# Designing a Minibinder Against a Cupin Type-2 Domain Protein: A Design Log

## The surface and the starting design

The surface covered by the binder is a mixed one: greasy side chains from strands and loops lie beside charged residues, with a short helical stretch at one edge. It belongs to a bacterial cupin type-2 domain-containing protein, a member of a large family built on a small beta-barrel fold. The binder is a 71-residue minibinder with three helices. Structures and effects alike were computed, not measured; each effect reported here rests on how a structure prediction model scored the interface.

Target sequence: MKKVNYRDIRPFPVDRPDASGVAARLLISRADGAPNFSMRMFELEPGGYTPRHSHPYEHLVFVLEGEGEVLLGGAFRPLAPGDAVFVPPDGEHQFRNTGGGTLRFLCLVPNASAVSDPLK

Starting binder sequence: DSELEREAREFLEMYERYREEFSSYSREFQELAERAAETAARYLRAAEEGDAGDAADRFLRVYELFIAVLF

Computed backbone of the complex, before any changes:
Amino acid sequence: MKKVNYRDIRPFPVDRPDASGVAARLLISRADGAPNFSMRMFELEPGGYTPRHSHPYEHLVFVLEGEGEVLLGGAFRPLAPGDAVFVPPDGEHQFRNTGGGTLRFLCLVPNASAVSDPLK
Amino acid sequence: DSELEREAREFLEMYERYREEFSSYSREFQELAERAAETAARYLRAAEEGDAGDAADRFLRVYELFIAVLF
């Protein structure tokens, strides 16, 4: 059993050449005994962006605060607090912070099974 | 032989494949990747010996963070 406030989990930078101004907090995962899903918080600084990529698994996203946009189906769509985003398996996506404050969203993914190539 | 053991082996193969590319990433990222690889190797050795509980937990904590930062 685990109860945690995301503010108490230190963010770790997402420091890839194809991302900017992004940090992650791993809130709940298999290490806590959660067998099916990983729950992460992502925080983007103003002007920050995640990689533009796809995965063979889905993402379930909930925007906690801030303003931005997400690439879905070849087009960027606005993000605001309270928005839920479903990224299907193999769906190309990218999140961008277009606001003046932190864009903060919760991201749920199925637990990783096999990792063949994290850079494709 | 378990699903987690297969995942740890596949992660180590990926880590070796991309080790040169990771050298252009931040020191913090490289340390996280190295720690994930170290805990994966320890877990696999412990699993062969039939007692992997603590080693699996250590691997999972580091590995799940590494996967999250690959976003």

On the target, Phe12, Leu26, Phe42, Val115 and Pro118 supply much of the greasy surface. Charge comes from Asp15, Arg16, Arg30, Asp32 and Arg40. In the starting model, binder helix 1 ran along the target's Pro118 and Leu119, and its Glu7 formed a salt bridge with Arg30. The loop after helix 1 met Asp15, Arg16 and Pro17. Helix 3 contributed Leu60, Arg61, Glu64, Leu65 and Val69, and the C-terminal Phe71 sat among Phe42, Thr50, Phe95 and Phe105.

## S26G + E64D

The first design carried S26G in the loop after helix 1 and E64D in helix 3. Together they were predicted to stabilize the complex, and both were carried forward. Ser26 had bonded to target Asp15 through its side chain and its backbone; Gly26 kept only a backbone-to-backbone hydrogen bond. Asp64 kept Glu64's salt bridge with target Arg30 and its contact with Ser29, and its side chain added a hydrogen bond to the backbone of Arg30. The shorter acid probably suits this spot, but the pair was not separated, so neither substitution can take the credit.

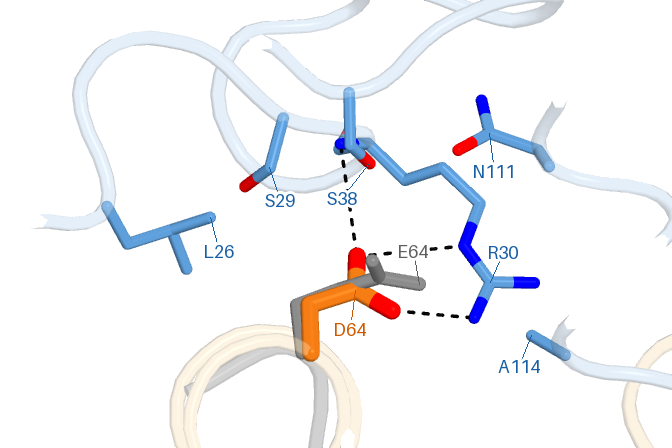
Close-up of E64D, with the old side chain in gray, the new one in orange and target residues including Leu26, Ser29 and Arg30 in blue. Each close-up shows one of several predicted models, with close polar atoms joined by dashes; the text counts only contacts that most of the models share.

## E10Y + R61L + V69E

This design combined E10Y in helix 1 with R61L and V69E in helix 3. It ranked far lower than the parent sequence, which stayed in place. Before the change, Glu10 grazed target Val115, Arg61 lay against Ala31, and Val69 rested on Phe12. The model could not place the new binder reliably, so no new contacts can be read. One plausible contributor is V69E, which would set a negative charge against greasy Phe12, though the three were never tested apart.

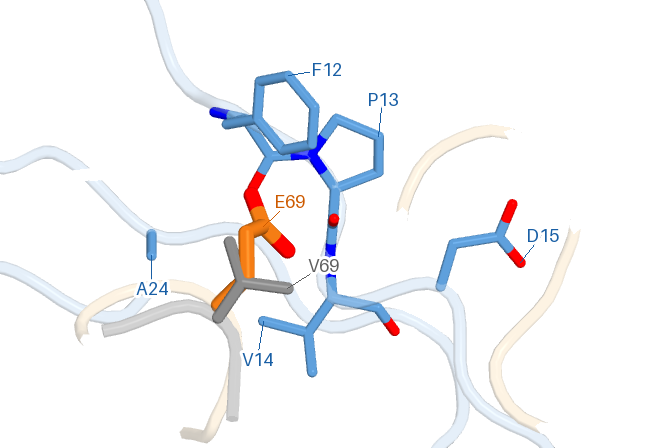
Close-up of V69E, laid onto the earlier design's pose, with target residues Phe12, Pro13, Val14, Asp15 and Ala24.

## S24A + R61Y + A68K

Here S24A, near the end of helix 1, was joined by R61Y and A68K in helix 3. Predicted affinity decreased sharply, and the parent sequence was kept. Ser24 had only brushed target Pro17, Arg61 had lain against Ala31, and Ala68 had sat lightly near Ala24, Arg40 and Phe42. Again the predicted placement was too uncertain to interpret. Lysine at 68 would bring a positive charge close to target Arg40, a likely source of repulsion, but the other two substitutions may share the blame.

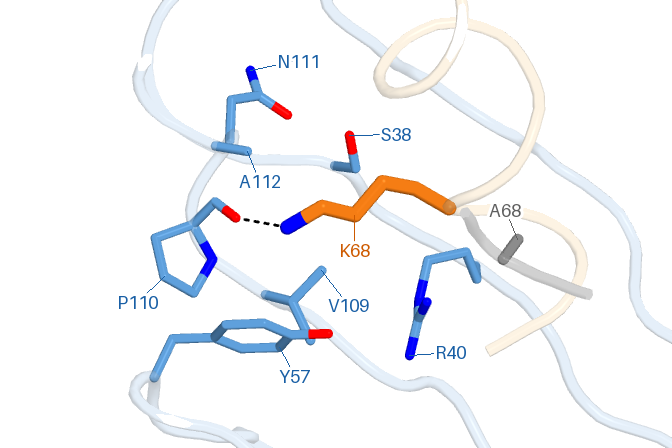
Close-up of A68K, with target residues including Ser38, Arg40, Tyr57 and Val109.

## M14F + Y25H

The next design paired M14F in helix 1 with Y25H in the loop that follows. The pair was computed to be strongly unfavorable, so the parent sequence was unchanged. Met14 had covered target Pro118, while Tyr25 had covered Arg16 and Pro17. No trustworthy arrangement was predicted for the new pair. Histidine has a smaller ring than tyrosine and may cover Arg16 and Pro17 less well; how much M14F contributed is unknown.

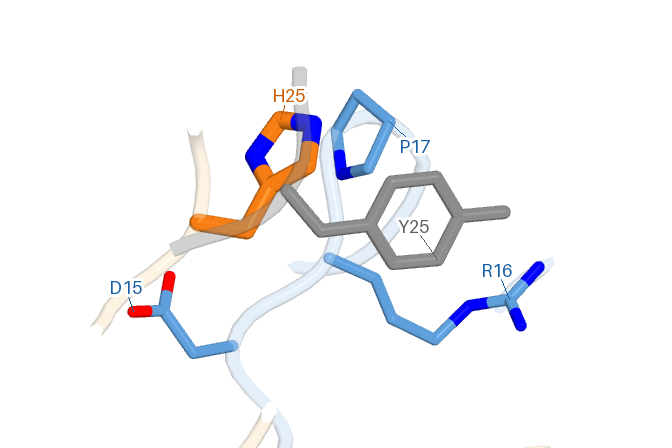
Close-up of Y25H, with target residues Asp15, Arg16 and Pro17.

## E28H

A single substitution, E28H, was made near the start of helix 2. Predicted binding was greatly improved, and His28 joined the parent sequence. Glu28 had rested on target Phe12 and Pro13. His28 kept both contacts, reached Asp15 as well, and made a hydrogen bond to it through its backbone. Neighboring Phe29 also gained a backbone hydrogen bond to Asp15 while giving up side-chain contact there. The likely reason is charge: the substitution removes a negative side chain from the neighborhood of a negative target residue.

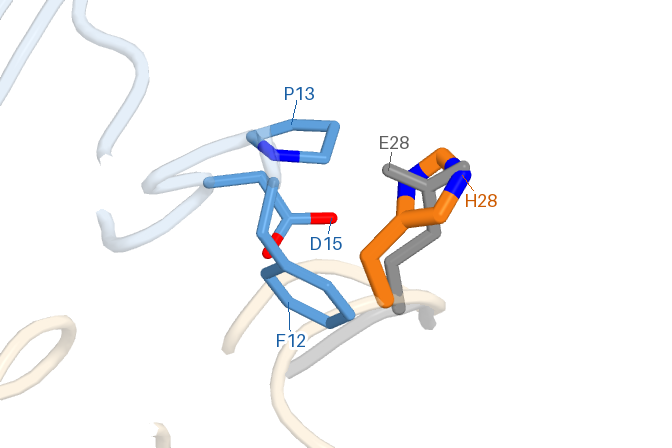
Close-up of E28H, with target residues Phe12, Pro13 and Asp15.

## E3Q + R27P + D57Q

Three substitutions were combined: E3Q in helix 1, R27P at the start of helix 2 and D57Q in helix 3. The design ranked higher than its parent sequence, and all three were carried forward. Position 3 made no steady contact with the target before or after. Arg27 lost its backbone hydrogen bond to target Asp15, and Pro27 merely skimmed that residue. Gln57 came lightly against Arg30 and Ala31, where Asp57 had made no steady contact, and Phe71 picked up Val115. These small changes do not clearly explain the gain, and nothing isolates which substitution mattered.

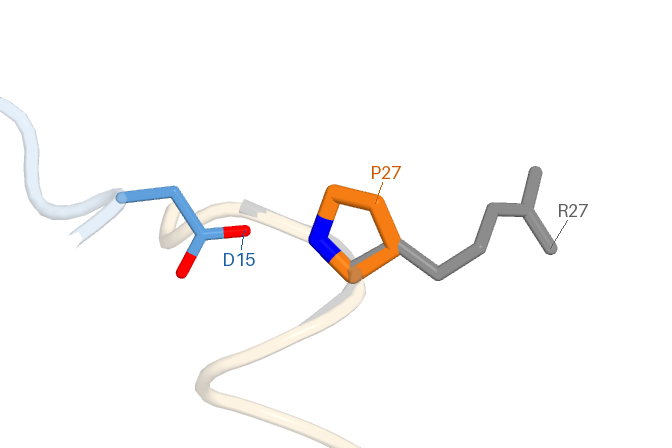
Close-up of R27P, with target residue Asp15.

## F29Y

F29Y changed one aromatic residue for another in helix 2. It was predicted to destabilize the complex severely, and Phe29 was retained. The backbone hydrogen bond to target Asp15 survived, and Tyr29 even gained contact with Arg16. Elsewhere, Tyr18 left Pro118, Asp64 left Leu26, and Val69 lost a backbone hydrogen bond to Arg16, while Phe71 gained Phe42 and Thr50. This mixed tally does not account for so large a drop. The added hydroxyl is the only chemical difference, so its polarity or bulk may be poorly tolerated here.

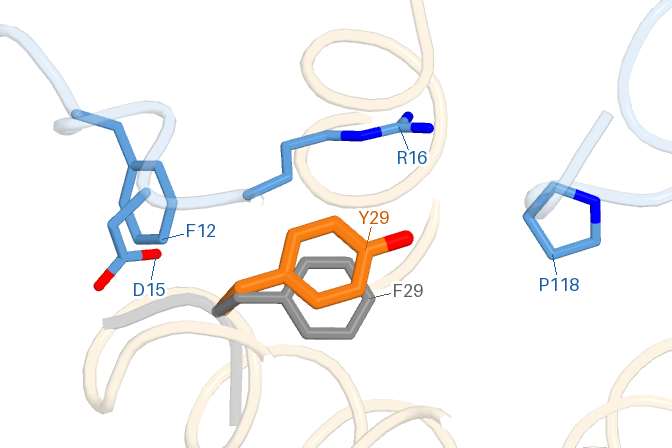
Close-up of F29Y, with target residues Phe12, Asp15, Arg16 and Pro118.

## L70S

L70S replaced a greasy residue with a small polar one near the end of helix 3. Predicted binding was essentially unchanged, and the parent sequence was not updated. Ser70 kept both of Leu70's contacts: the backbone hydrogen bond to target Arg16 and the contact with Pro118. Val69 lost Phe12 and its own bond to Arg16, while Phe71 gained Val14 and Val22. Since position 70 bonds through its backbone, its side chain is probably of minor importance.

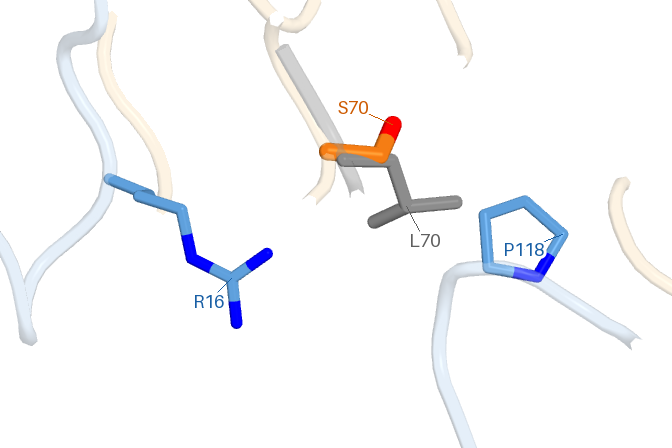
Close-up of L70S, with target residues Arg16 and Pro118.

## F22W

In helix 1, F22W exchanged phenylalanine for the larger tryptophan. The substitution was computed to be favorable, and Trp22 entered the parent sequence. Its own contact hardly changed, since both residues only skimmed target Leu119. The differences lay elsewhere: Phe71 gained Val14, Val22 and Phe42, whereas Tyr18 lost Pro118, Glu21 lost Leu119 and Val69 lost its backbone hydrogen bond to Arg16. The better-buried Phe71 may have helped, but the contacts do not show how residue 22 would cause that.

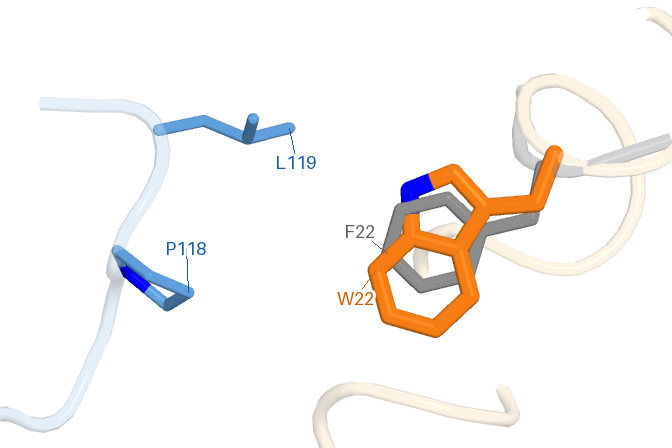
Close-up of F22W, with target residues Pro118 and Leu119.

## L65F

L65F placed an aromatic ring in the middle of the helix 3 contact surface. Predicted affinity decreased, so Leu65 stayed. Phe65 touched the same target residues as before, Phe12 and Leu26, but the binder shifted as a whole. Tyr18 lost Leu119, Leu60 lost Ala31 and Asp64 lost Leu26, against gains by Phe29 at Arg16 and by Ala68 at Arg40. A ring differs in bulk and shape from leucine, and a poorer fit is the likely reason.

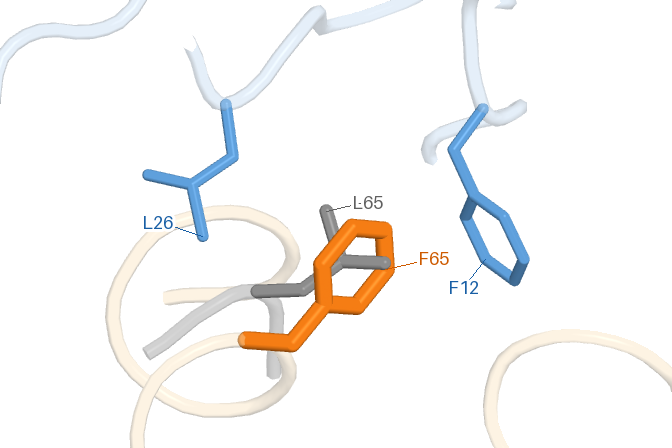
Close-up of L65F, with target residues Phe12 and Leu26.

## Q3L

Q3L returned to helix 1, near the binder's N-terminus. The design ranked level with the parent sequence, which was kept. Gln3 had no steady partner on the target, and Leu3 only brushed Ser113. A position this peripheral probably has little influence whichever side chain it carries.

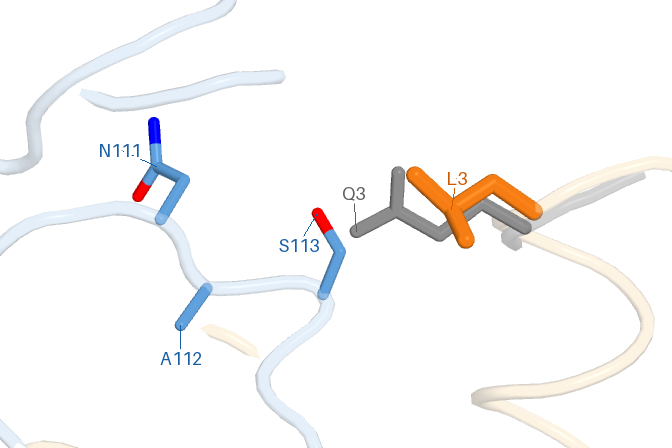
Close-up of Q3L, with target residues Asn111, Ala112 and Ser113.

## E10N + F29M + L60M

This design joined E10N in helix 1, F29M in helix 2 and L60M in helix 3. The combination was computed to be unfavorable and was not adopted. Asn10 lost Glu10's light contact with target Val115 and Ser116. Met29 kept the backbone hydrogen bond to Asp15 and spread over Phe12, Val14, Asp15 and Arg16, while Met60 still covered Arg30 and Ala31. Asp64, however, lost Leu26 and its side-chain hydrogen bond to the backbone of Arg30. More contact at position 29 did not bring a better prediction, and the loss cannot be assigned to one substitution.

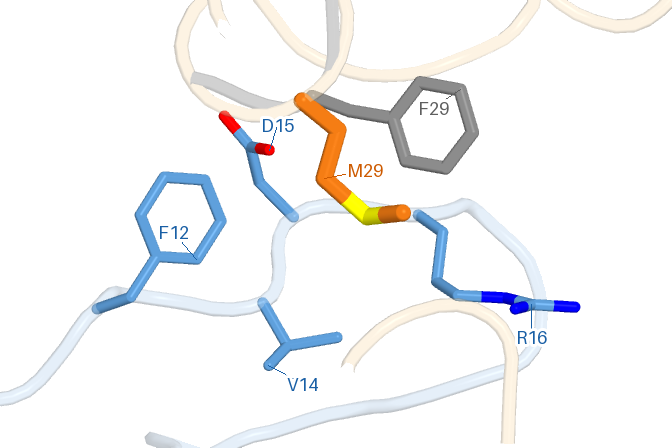
Close-up of F29M, with target residues Phe12, Val14, Asp15 and Arg16.

## I67Y + A68S

Two neighbors in helix 3 were changed, I67Y and A68S. Predicted binding was reduced, and the parent sequence stood. Ile67 had grazed target Arg30 and Arg40; Tyr67 lay against Ala112 instead. Ala68 had rested on Arg40, but Ser68 made only light contact with Leu26, Arg40 and Phe42. Asp64 gained hydrogen bonds to Ser29 and to the backbone of Ala31 yet lost Leu26, and Val69 lost Val14. Weakened greasy contact may explain the result, though the two substitutions cannot be told apart.

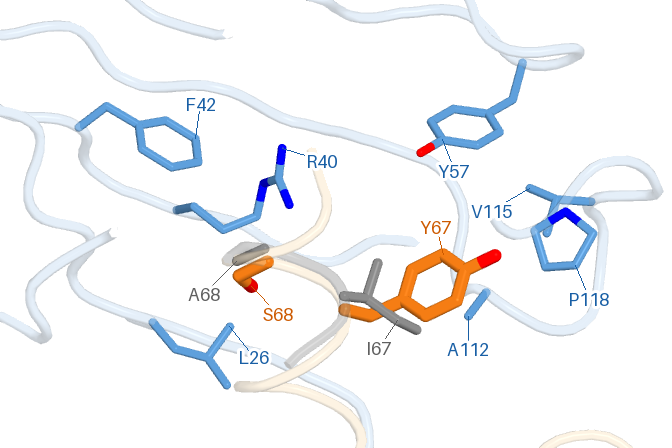
Close-up of I67Y and A68S, with target residues including Leu26, Arg40, Phe42 and Ala112.

## V69M

V69M lengthened a greasy side chain late in helix 3. The design ranked lower than its parent sequence, and Val69 was kept. Met69 still covered target Phe12 and Val14 and even gained a backbone hydrogen bond to Arg16. Phe71, meanwhile, lost Val14 and Val22 and gained Phe105. The longer side chain probably fits less neatly, disturbing the neighboring phenylalanine.

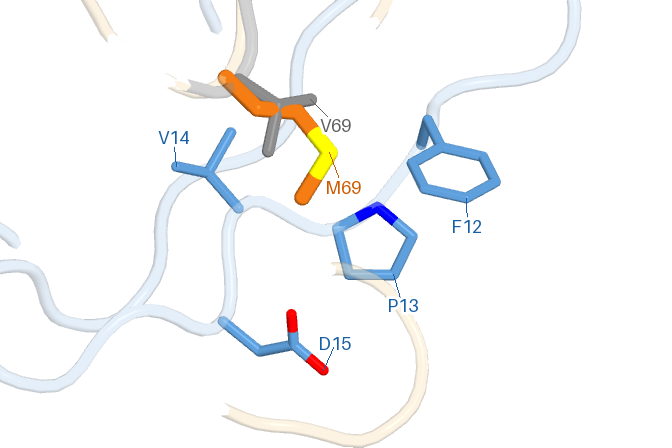
Close-up of V69M, with target residues Phe12, Pro13, Val14 and Asp15.

## L65I

L65I kept the size and greasiness of position 65 but moved the branch in the side chain. It was predicted to destabilize the complex strongly, so leucine remained. Ile65 held on to target Phe12 and Leu26, yet Phe71 lost Val14, Val22 and Phe42 and gained only His55. With size and polarity nearly constant, side-chain shape is the likeliest cause.

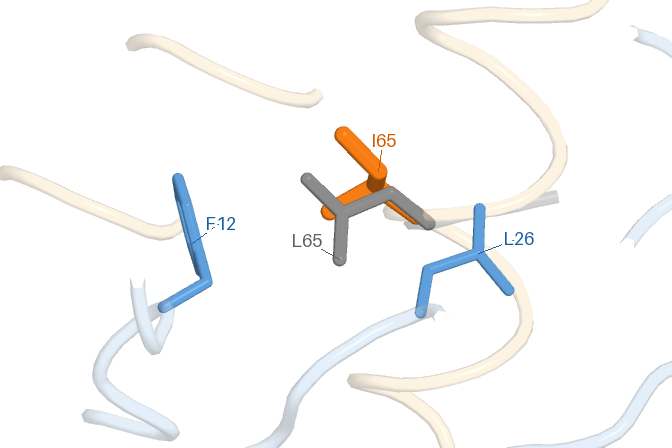
Close-up of L65I, with target residues Phe12 and Leu26.

## L60H

L60H put a polar ring in helix 3 where it meets the target's short helical stretch. Predicted affinity fell steeply, and Leu60 was retained. His60 still touched Arg30 and Ala31, and Gln57 gained a side-chain hydrogen bond to the backbone of Ala31. Phe71 traded Val14 and Val22 for Phe95 and Phe105. Histidine is more polar than leucine and can carry a positive charge, which would sit badly beside Arg30.

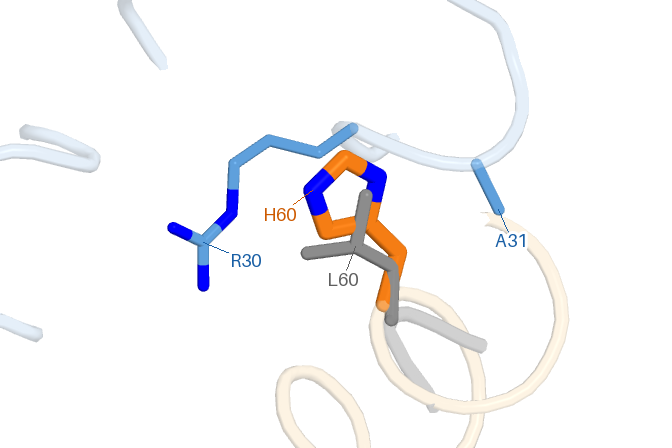
Close-up of L60H, with target residues Arg30 and Ala31.

## The final sequence

The best design was the one completed by F22W. It combines E3Q, F22W, S26G, R27P, E28H, D57Q and E64D, and is predicted to bind far better than the starting design.

Final binder sequence: DSQLEREAREFLEMYERYREEWSSYGPHFQELAERAAETAARYLRAAEEGDAGDAAQRFLRVYDLFIAVLF

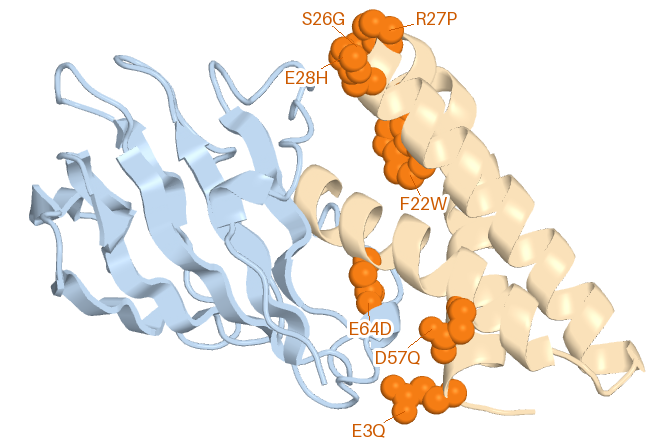
The whole final complex, with the target in pale blue, the binder in pale orange and the side chains that differ from the start as orange spheres.

## What this target wants from a binder

The predictions favor a greasy, closely fitted helix 3. Leucine at position 65, against target Phe12 and Leu26, is the clearest case: phenylalanine and isoleucine each scored worse alone, despite touching the same residues. Valine is favored over methionine at 69, and a negative charge there is best avoided, though glutamate was tried only in a group. At 60, leucine is favored over histidine beside Arg30; methionine appeared only in a combination that did worse.

Around target Asp15, the predictions favor histidine over glutamate at 28 and phenylalanine over tyrosine at 29. Glycine at 26 came with a gain, but only alongside E64D. An acid at 64 can pair with Arg30, and aspartate is a reasonable choice with the same reservation.

More tentatively, Arg61, which pairs with target Asp32, and the small Ala68 near Arg40 seem worth keeping, since every design that replaced them did worse, always with other changes present. The same caution covers Met14 and Tyr25. Phe71 was never varied, but its broad greasy contacts in the final model argue for leaving it alone.

Positions 3 and 70 appear more forgiving, and tryptophan is favored at 22 for reasons the contacts leave open. The broader lesson is that counting contacts is not enough: several substitutions kept their own contacts and still lost predicted affinity, so fit and charge deserve as much attention as reach.